Predicted effects of sequential swaps in a nanobody against a protease inhibitor I42 family protein

Target, a protease inhibitor I42 family protein from Hyphomicrobiales: MRALSACLLLAAAMLTAAGAKADAADQTLQLTVGQEAAIELEENPSTGYQWTIDARAGVNASILRITDRGFSRNADGKRLLGAPGIHRWSIAATSAGSASVTFVYRRSWEATPVRRHQVTVQAVAR
Starting nanobody, the first baseline: DVQLVESGGGLVQPGGSLRLSCAASESNFSLFSMAWYRQGPGEQRELVAVINLFGSLNYADSVKGRFTISRDNAKNMVYLLMSNLRPEDTAVYYCNRRVGGPWGQGTQVTVSS

Modelled complex:
């Protein structure tokens, strides 16, 4: 249908108004070059779902350094079998500019992710 | 650093209803499954209800059919509608991310004739 063409012209609307749930989930980070920030996403590996980076979402991430810090369950409250935990990454910019990375939540044997999370970095020189 | 503020507790007779609210301060609220917990006198905090990232709901057997969890991601709110309350539901009720984090002060629910 032509909703895609209208959404294409208002692609910012998906990232702004039309993607309200995604906008609430999306992050914008203001960093100086070399400053690290943490990205924390809930993951439940017992369901088969995991977060991965969608390389095709085209962030031109040459100015970003992203390090996968792994998954852990924080037992701050209760420790339960099958409980979700947090998958963490570190992200930093290696030069000034704007870039983004998109994470997708899917099972490795399924093509369509059930959730997306975009992180935009706006980096300034030291 | 999420802050959680529970409200809506009170004194109610058996068979009554209450609606609890939980306000979260973080704008990334929708990234996390949310849950209600409760702690009765001298008891450990226990899981009561869960609403996961996709809206799926799970309940402790003791409250199934009587309690309903819901959320409003636009307002960073989580709710617990409690119906047909019983004296054993008396507890301080807390909300938190299913993955954990800092706890709020909770809201006292007392079911007594």
């Amino acid at each position: 249908m032509r909703a895609l063409s209208a959404c294409l012209l208002l692609a910012a609307a998906m990232l702004t108004a039309a993607g309200a749930k995604a906008d609430a989930a999306d992050q914008t980070l203001q960093l100086t070059v070399g400053q690290e920030a943490a990205i924390e996403l809930e993951e439940n590996p017992s369901t088969g779902y995991q977060w991965t980076i969608d390389a095709r979402a085209g962030v031109n991430a040459s100015i970003l350094r992203i390090t996968d810090r792994g998954f852990s369950r924080n037992a701050d409250g209760k420790r339960l079998l099958g409980a979700p935990g947090i998958h963490r990454w570190s992200i930093a910019a290696t030069s000034a500019g704007s870039a983004s990375v998109t994470f997708v939540y899917r099972r490795s044997w399924e093509a369509t992710p059930v959730r997306r999370h975009q992180v935009t970095v706006q980096a300034v020189a030291r | 650093d999420v802050q959680l503020v529970e409200s809506g507790g009170g004194l109610v007779q058996p068979g009554g209803s209450l609606r609890l609210s939980c306000a979260a301060s973080e704008s990334n609220f929708s990234l996390f499954s949310m849950a209600w917990y409760r702690q009765g006198p001298g008891e450990q905090r226990e899981l009561v209800a869960v609403i996961n990232l996709f809206g799926s709901l799970n309940y402790a057997d003791s409250v199934k059919g009587r309690f309903t969890i819901s959320r409003d991601n636009a307002k960073n709110m989580v709710y617990l509608l409690m119906s047909n309350l019983r004296p054993e539901d008396t507890a301080v009720y807390y909300c938190n991310r299913r993955v954990g984090g800092p706890w709020g002060q909770g809201t006292q629910v007392t079911v007594s004739s």

Every structure and every outcome described here was computed by a model; none was measured in an experiment. Residues are numbered sequentially along each chain as shown.

1. Summary for Ser30 to Arg, Phe32 to Leu and Val99 to Arg: a large predicted setback. In the baseline, Ser30 in CDR1 made a backbone hydrogen bond to the target's Arg115, Phe32 in CDR1 lay against Glu42, and Val99 in CDR3 sat against Glu42, Pro84, Gly85 and Ile86. The model could not place the altered loops reliably. A long, charged Arg99 probably suited the largely apolar Pro84 to Ile86 stretch poorly, though the three swaps were not separated. None was kept.

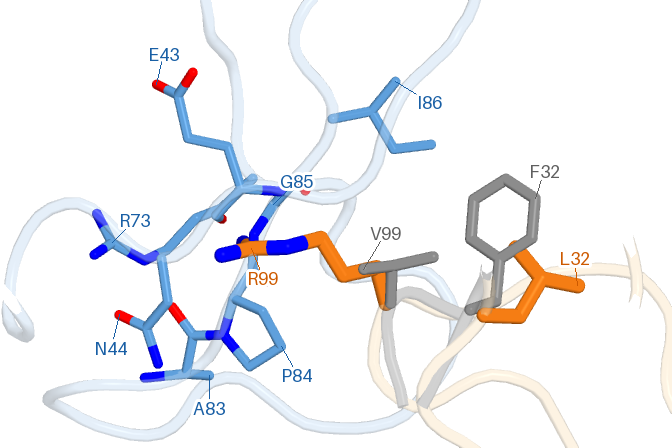
Val99 to Arg and Phe32 to Leu, with the variant laid onto the earlier design's pose; old side chains are gray, new ones orange, and the target's residues, including Pro84, Gly85 and Ile86, blue. Dashes in these pictures mark polar contacts in a single prediction; only those that persist from model to model count as bonds in the text.

2. With Ser30 to Ala, Ser33 to Pro and Phe54 to Ala installed, the candidate was predicted to prove a far inferior binder. Ser33 in CDR1 had hydrogen-bonded to the target's Glu42 through both backbone and side chain, and Phe54 in CDR2 had rested on Tyr105 and Val114. No dependable placement survived for any of the three positions. Ala54 was probably too small to replace the aromatic contact. The baseline stood.

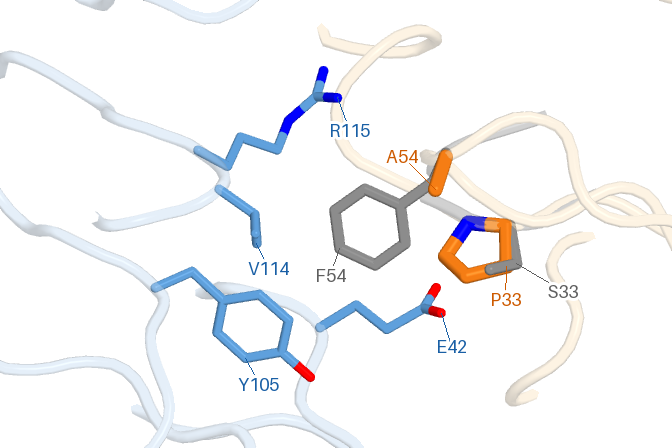
Phe54 to Ala and Ser33 to Pro, with the variant laid onto the earlier design's pose, near the target's Glu42, Tyr105, Val114 and Arg115.

3. One would have expected the Leu31 to Asp, Ser33 to Leu variant, compared with the baseline, to bind the target much more weakly. Leu31 in CDR1 had contacted the target's Ala25, Leu41 and His117, while Ser33 had held its hydrogen bonds to Glu42. Neither new residue was positioned with confidence. A charged Asp31 was likely a poor partner for Ala25 and Leu41, and Leu33 had no polar group in its side chain to offer Glu42. Both swaps were dropped.

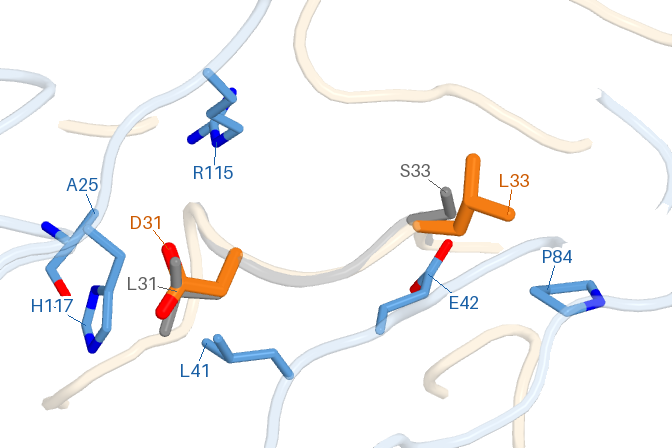
Leu31 to Asp and Ser33 to Leu, with the variant laid onto the earlier design's pose, near the target's Ala25, Leu41, Glu42 and His117.

4. Summary for Leu31 to Ile and Gly101 to Val: a large predicted setback. Ile31 kept the size and apolar character of the Leu that had touched Ala25, Leu41 and His117, and Gly101 in CDR3 had no lasting contact with the target. Even so, the model lost its grip on the pose. The contacts did not explain so large a fall, and the two swaps were never tested apart. The baseline was unchanged.

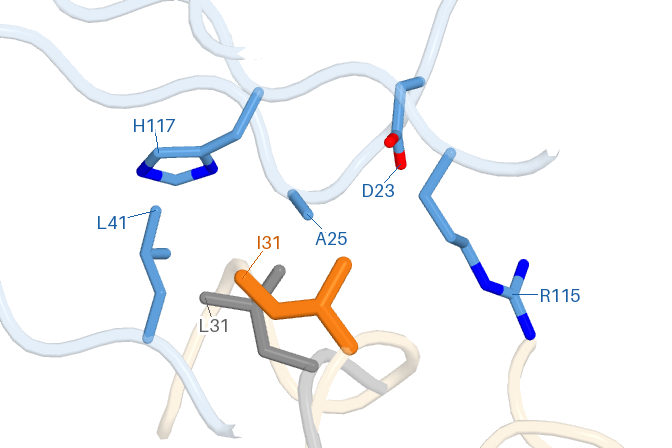
Leu31 to Ile, near the target's Ala25, Leu41, Arg115 and His117.

5. With Leu31 to Tyr, Leu53 to Tyr and Val99 to His installed, the candidate was predicted to prove a far inferior binder. Leu53 in CDR2 had touched the target's Glu42 and made a backbone hydrogen bond to Arg115; Leu31 and Val99 had held the contacts already described. All three replacements ended without a trustworthy placement. Two bulkier aromatic residues and a more polar His99 may have fitted poorly, but the blame could not be divided. Nothing was carried forward.

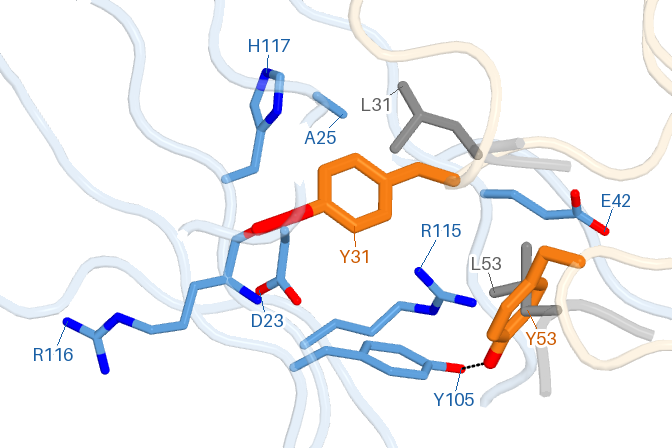
Leu31 to Tyr and Leu53 to Tyr, near the target's Ala25, Glu42, Tyr105, Arg115 and His117.

6. One would have expected the Leu53 to Gln, Val99 to Ile, Gly101 to Asn variant, compared with the baseline, to bind the target much more weakly. The swaps touched the Leu53 contacts with Glu42 and Arg115, the Val99 contacts with Glu42 and Pro84 to Ile86, and a Gly101 that met nothing steadily. The pose became uncertain throughout. Ile99 was a mild change, so the polar Gln53 or the loss of glycine may have mattered more; this remained a guess. The baseline stood.

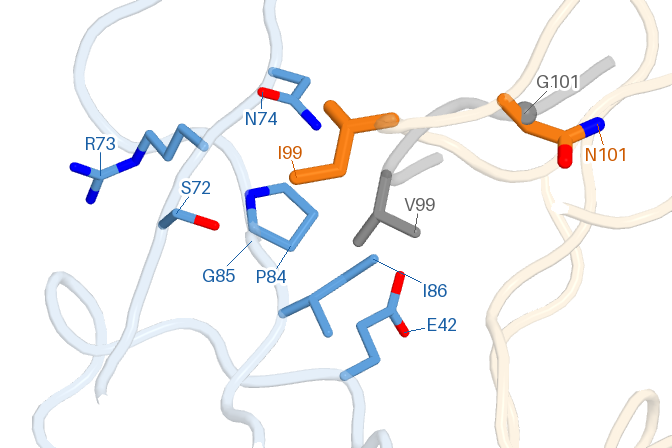
Val99 to Ile and Gly101 to Asn, near the target's Glu42, Asn74, Pro84, Gly85 and Ile86.

7. Summary for Phe32 to Lys and Gly101 to Asp: a large predicted setback. Phe32 had lain against the target's Glu42, where a positive Lys might have seemed a natural partner for the acid. The model nevertheless found no settled position for Lys32 or Asp101. Opposite charge was evidently not enough to rescue this pair, perhaps because the aromatic bulk of Phe32 was gone. Neither swap was retained.

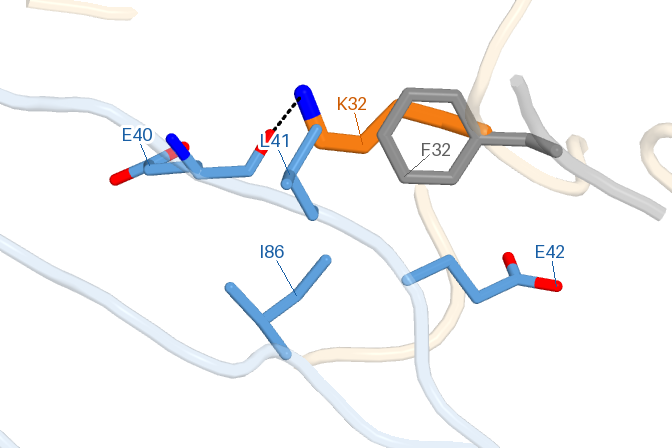
Phe32 to Lys, near the target's Glu40, Leu41, Glu42 and Ile86.

8. With Ser27 to Ala, Arg98 to Tyr and Val99 to Ile installed, the candidate was predicted to prove an inferior binder. Ser27 in CDR1 had only grazed the target's Ala24, Arg98 in CDR3 had rested on Pro84, and Val99 had touched Glu42 and Pro84 to Ile86. None of these contacts could be traced reliably afterwards. Tyr98 could in principle still have met a proline, so the contacts did not show which swap did the harm. The baseline stayed in place.

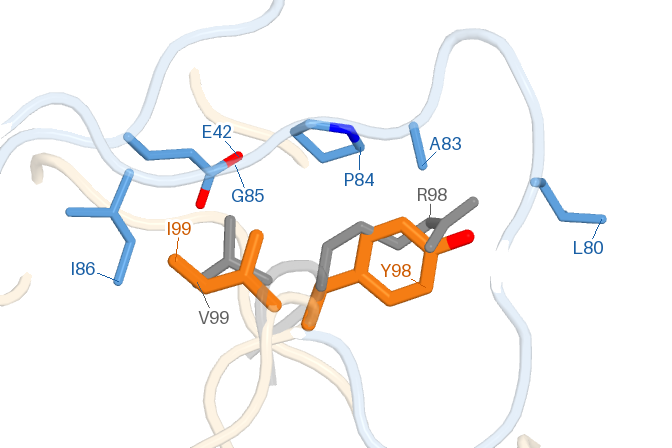
Val99 to Ile and Arg98 to Tyr, near the target's Glu42, Pro84, Gly85 and Ile86.

9. One would have expected the Ser30 to Gly, Phe54 to Asp, Val99 to Lys variant, compared with the baseline, to bind the target much more weakly. The backbone bond from residue 30 to Arg115, the Phe54 contacts with Tyr105 and Val114, and the Val99 contacts with Glu42 and Pro84 to Ile86 all became unresolved. Asp54 and Lys99 put charges where apolar side chains had been, which probably disfavored both sites. The swaps were set aside.

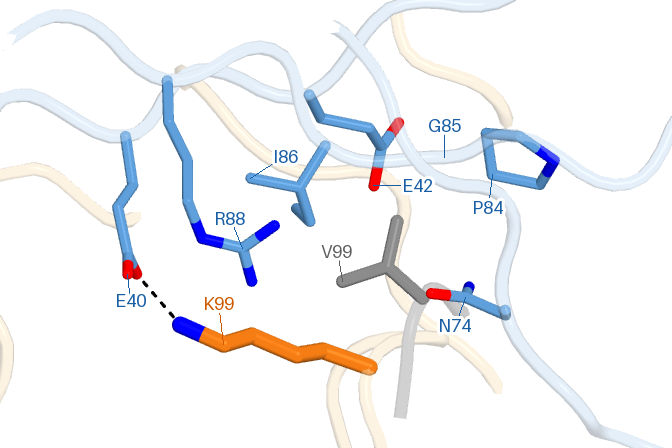
Val99 to Lys, near the target's Glu42, Asn74, Pro84, Gly85 and Ile86.

10. Summary for Ser30 to Gly, Leu53 to Phe and Val99 to Gly: a predicted setback. Gly99 had no side chain with which to replace valine's contacts with Glu42, Pro84, Gly85 and Ile86, a likely weakness. Phe53 stood where Leu53 had touched Glu42 and bonded through its backbone to Arg115, but its own contacts could not be read with confidence. The result therefore said little about Phe53 alone. The baseline was kept.

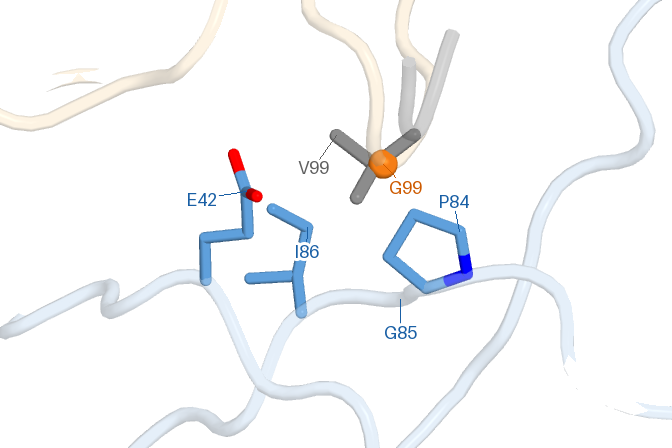
Val99 to Gly, near the target's Glu42, Pro84, Gly85 and Ile86.

11. With Phe54 to Leu and Val99 to Trp installed, the candidate was predicted to prove an equivalent binder. Here the pose held. Leu54 kept Val114, lost Tyr105, and met Tyr49 and Arg115. Trp99 kept Ile86 but gave up Glu42, Pro84 and Gly85, gaining contact with Asn74 and a backbone hydrogen bond to it. Ser30 gained a further hydrogen bond to Arg115, and Leu53 touched Tyr105. Gains and losses probably offset each other. Without a predicted advantage, the pair was not adopted.

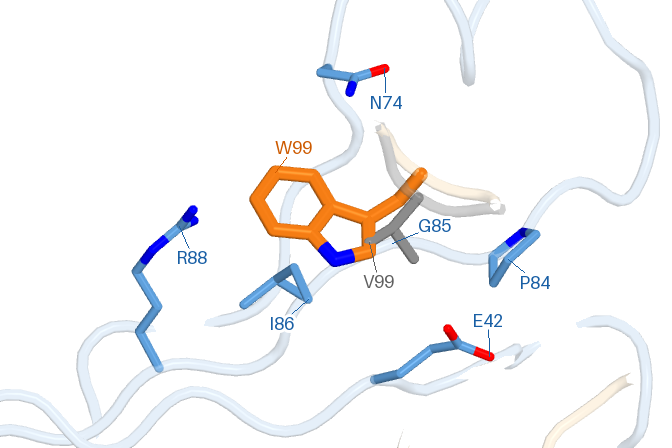
Val99 to Trp, near the target's Glu42, Asn74, Pro84, Gly85 and Ile86.

12. One would have expected the Arg98 to Val, Val99 to His, Pro102 to Lys variant, compared with the baseline, to bind the target much more weakly. Arg98 had rested on Pro84 and Val99 on Glu42 and Pro84 to Ile86, while Pro102 in CDR3 had no steady partner. The model no longer placed this stretch convincingly. Shorter Val98 may have reached Pro84 less well, but three adjacent-region swaps could not be untangled. The baseline remained.

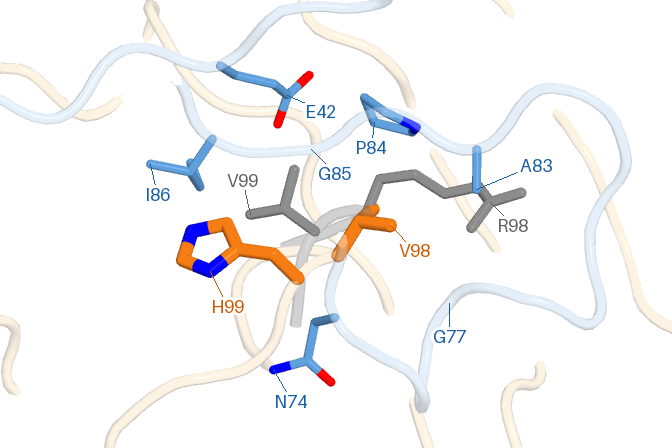
Val99 to His and Arg98 to Val, near the target's Glu42, Asn74, Pro84, Gly85 and Ile86.

13. Summary for Phe54 to Asp, Arg98 to Leu and Val99 to Ile: a large predicted setback. Contacts from Phe54 to Tyr105 and Val114, from Arg98 to Pro84, and from Val99 to Glu42 and Pro84 to Ile86 all lost a reliable placement. The small, charged Asp54 was a poor substitute for an aromatic ring and was a plausible contributor, though not an isolated one. No swap was carried over.

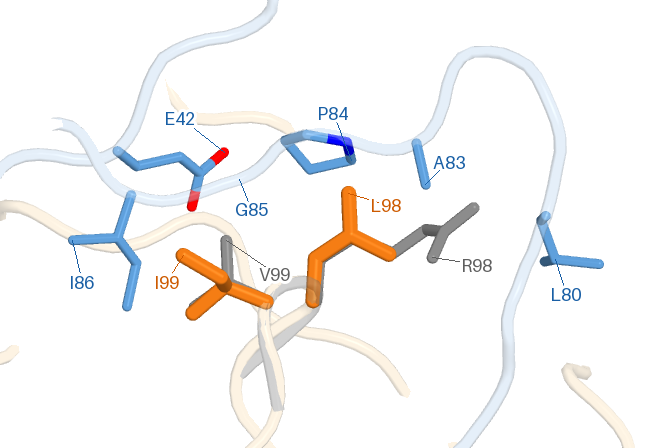
Val99 to Ile and Arg98 to Leu, with the variant laid onto the earlier design's pose, near the target's Glu42, Pro84, Gly85 and Ile86.

14. With Ser27 to Asp and Gly101 to Arg installed, the candidate was predicted to prove an inferior binder. Ser27 had only brushed Ala24 and Gly101 had no steady contact, yet the pose became unreliable. Lost contacts could not account for this; large, charged Arg101 may have disturbed CDR3 itself. The baseline stood.

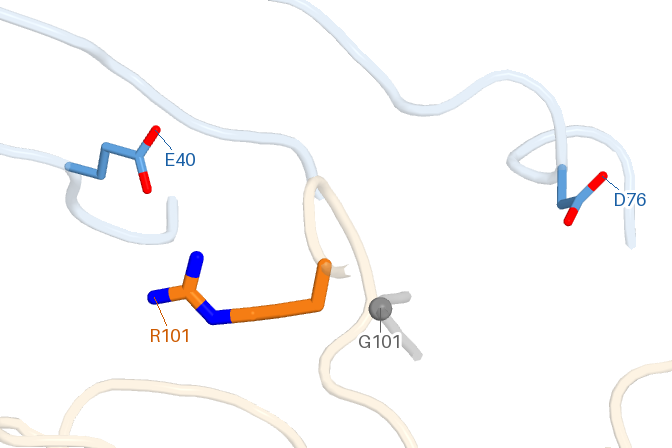
Gly101 to Arg, near the target's Glu40 and Asp76.

15. One would have expected the Asn28 to Ile, Leu57 to Ile variant, compared with the baseline, to bind the target more tightly. Asn28 in CDR1 had scarcely met Ala24, whereas Ile28 rested on Ala25 and Gln27. Residue 57 in CDR2 had no lasting contact before or after, and Leu53 lost its contact with Glu42. The larger apolar side chain at 28 was the likelier source of the gain, though the swaps were not separated. Both entered the new baseline.

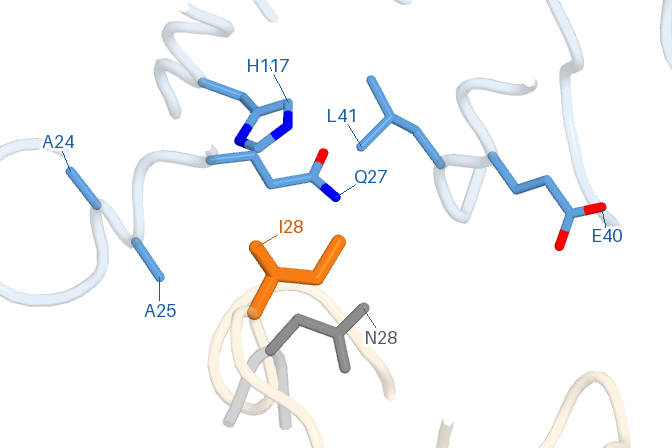
Asn28 to Ile, near the target's Ala24, Ala25, Gln27, Leu41 and His117.

16. Summary for Leu53 to Phe, Phe54 to Tyr and Gly100 to Gln: a predicted improvement. Phe53 kept the backbone bond to Arg115 and added contacts with Glu42, Trp51, Tyr105 and Arg115. Tyr54 kept Tyr105 and Val114, exchanging Arg115 for Tyr49. Gln100 in CDR3, where Gly had only skimmed Asn74, made a backbone hydrogen bond to it. Ser30 regained its backbone bond to Arg115 and Leu31 its contact with Leu41; Ile28 lost Ala25, and Val99 its backbone bond to Asn74. The broader aromatic contact probably helped. All three swaps joined the baseline.

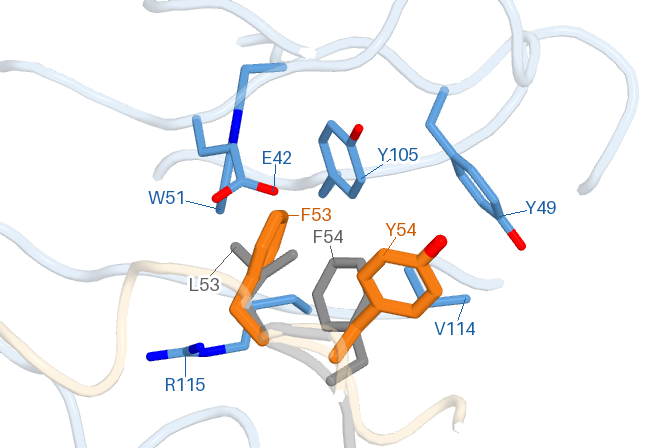
Phe54 to Tyr and Leu53 to Phe, with the old binder laid onto the new pose, near the target's Glu42, Tyr49, Trp51, Tyr105, Val114 and Arg115.

17. With Leu31 to Tyr, Phe32 to Leu and Phe53 to Tyr installed, the candidate was predicted to prove a far inferior binder. Leu31 had touched Leu41 and His117, Phe32 had lightly met Glu42 and Ile86, and Phe53 had held its broad set of contacts around Trp51 and Tyr105. None kept a dependable position. Tyr53 differed from Phe53 only by a hydroxyl, so that added polarity may have been unwelcome, but the other swaps could equally have contributed. The baseline was retained.

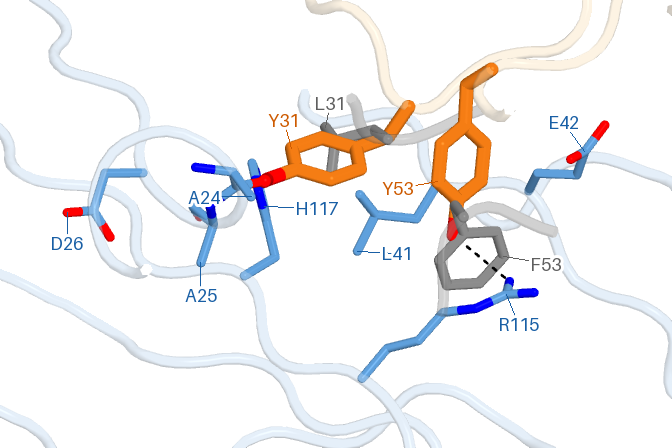
Leu31 to Tyr and Phe53 to Tyr, near the target's Ala25, Leu41, Glu42, Arg115 and His117.

18. One would have expected the Ser30 to Met, Val99 to Tyr, Gln100 to Asn variant, compared with the baseline, to bind the target much more weakly. The Ser30 backbone bond to Arg115, the Val99 contacts with Glu42 and Pro84 to Ile86, and the Gln100 backbone bond to Asn74 could no longer be modelled with confidence. Tyr99 was bulkier and more polar than Val99, a possible but unproven cause. The swaps were rejected.

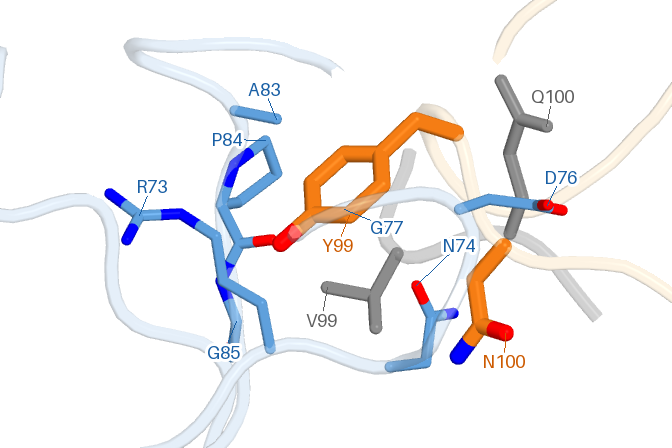
Val99 to Tyr and Gln100 to Asn, with the variant laid onto the earlier design's pose, near the target's Asn74, Pro84 and Gly85.

The best design overall was candidate 16, which carried Ile28, Phe53, Tyr54, Ile57 and Gln100. It was predicted to bind far better than the starting nanobody, with moderate confidence in its modelled interface.

Final design: DVQLVESGGGLVQPGGSLRLSCAASESIFSLFSMAWYRQGPGEQRELVAVINFYGSINYADSVKGRFTISRDNAKNMVYLLMSNLRPEDTAVYYCNRRVQGPWGQGTQVTVSS

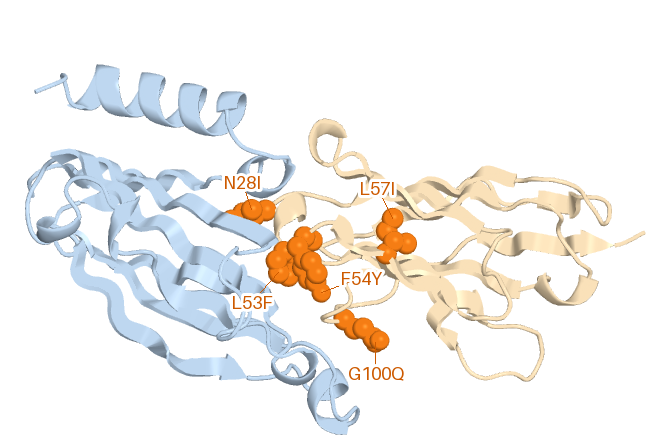
The whole final complex, with the target in pale blue, the binder in pale orange, and the side chains that differ from the start shown as orange spheres.

What this target wanted from a binder, as far as the predictions went, was an apolar and aromatic surface framed by a few hydrogen bonds. At position 54 they favored a large side chain against Tyr105 and Val114: Tyr appeared in an improvement and Leu in a neutral change, while Ala and Asp appeared only in setbacks. At 53 they favored Phe in the final setting, although Phe had also featured in an earlier setback; Tyr and Gln never featured in a success. An apolar Ile at 28 was favored beside Gln27.

Leu31, facing Leu41 and His117, and Val99, facing Glu42 and Pro84 to Ile86, were best left alone. Trp99 was tolerated alongside Leu54, but no swap at 99 was part of an improvement. Keeping Ser30, Phe32, Ser33 and Arg98 was also the safer course, as was keeping Gly101, where every replacement accompanied a setback. Gln100 was favored for its backbone bond to Asn74.

The predictions advised against charge at 31, 54 and 99, and against assuming that a positive residue near Glu42 would help. Because every candidate combined swaps, these preferences belong to positions in context and not to proven single effects.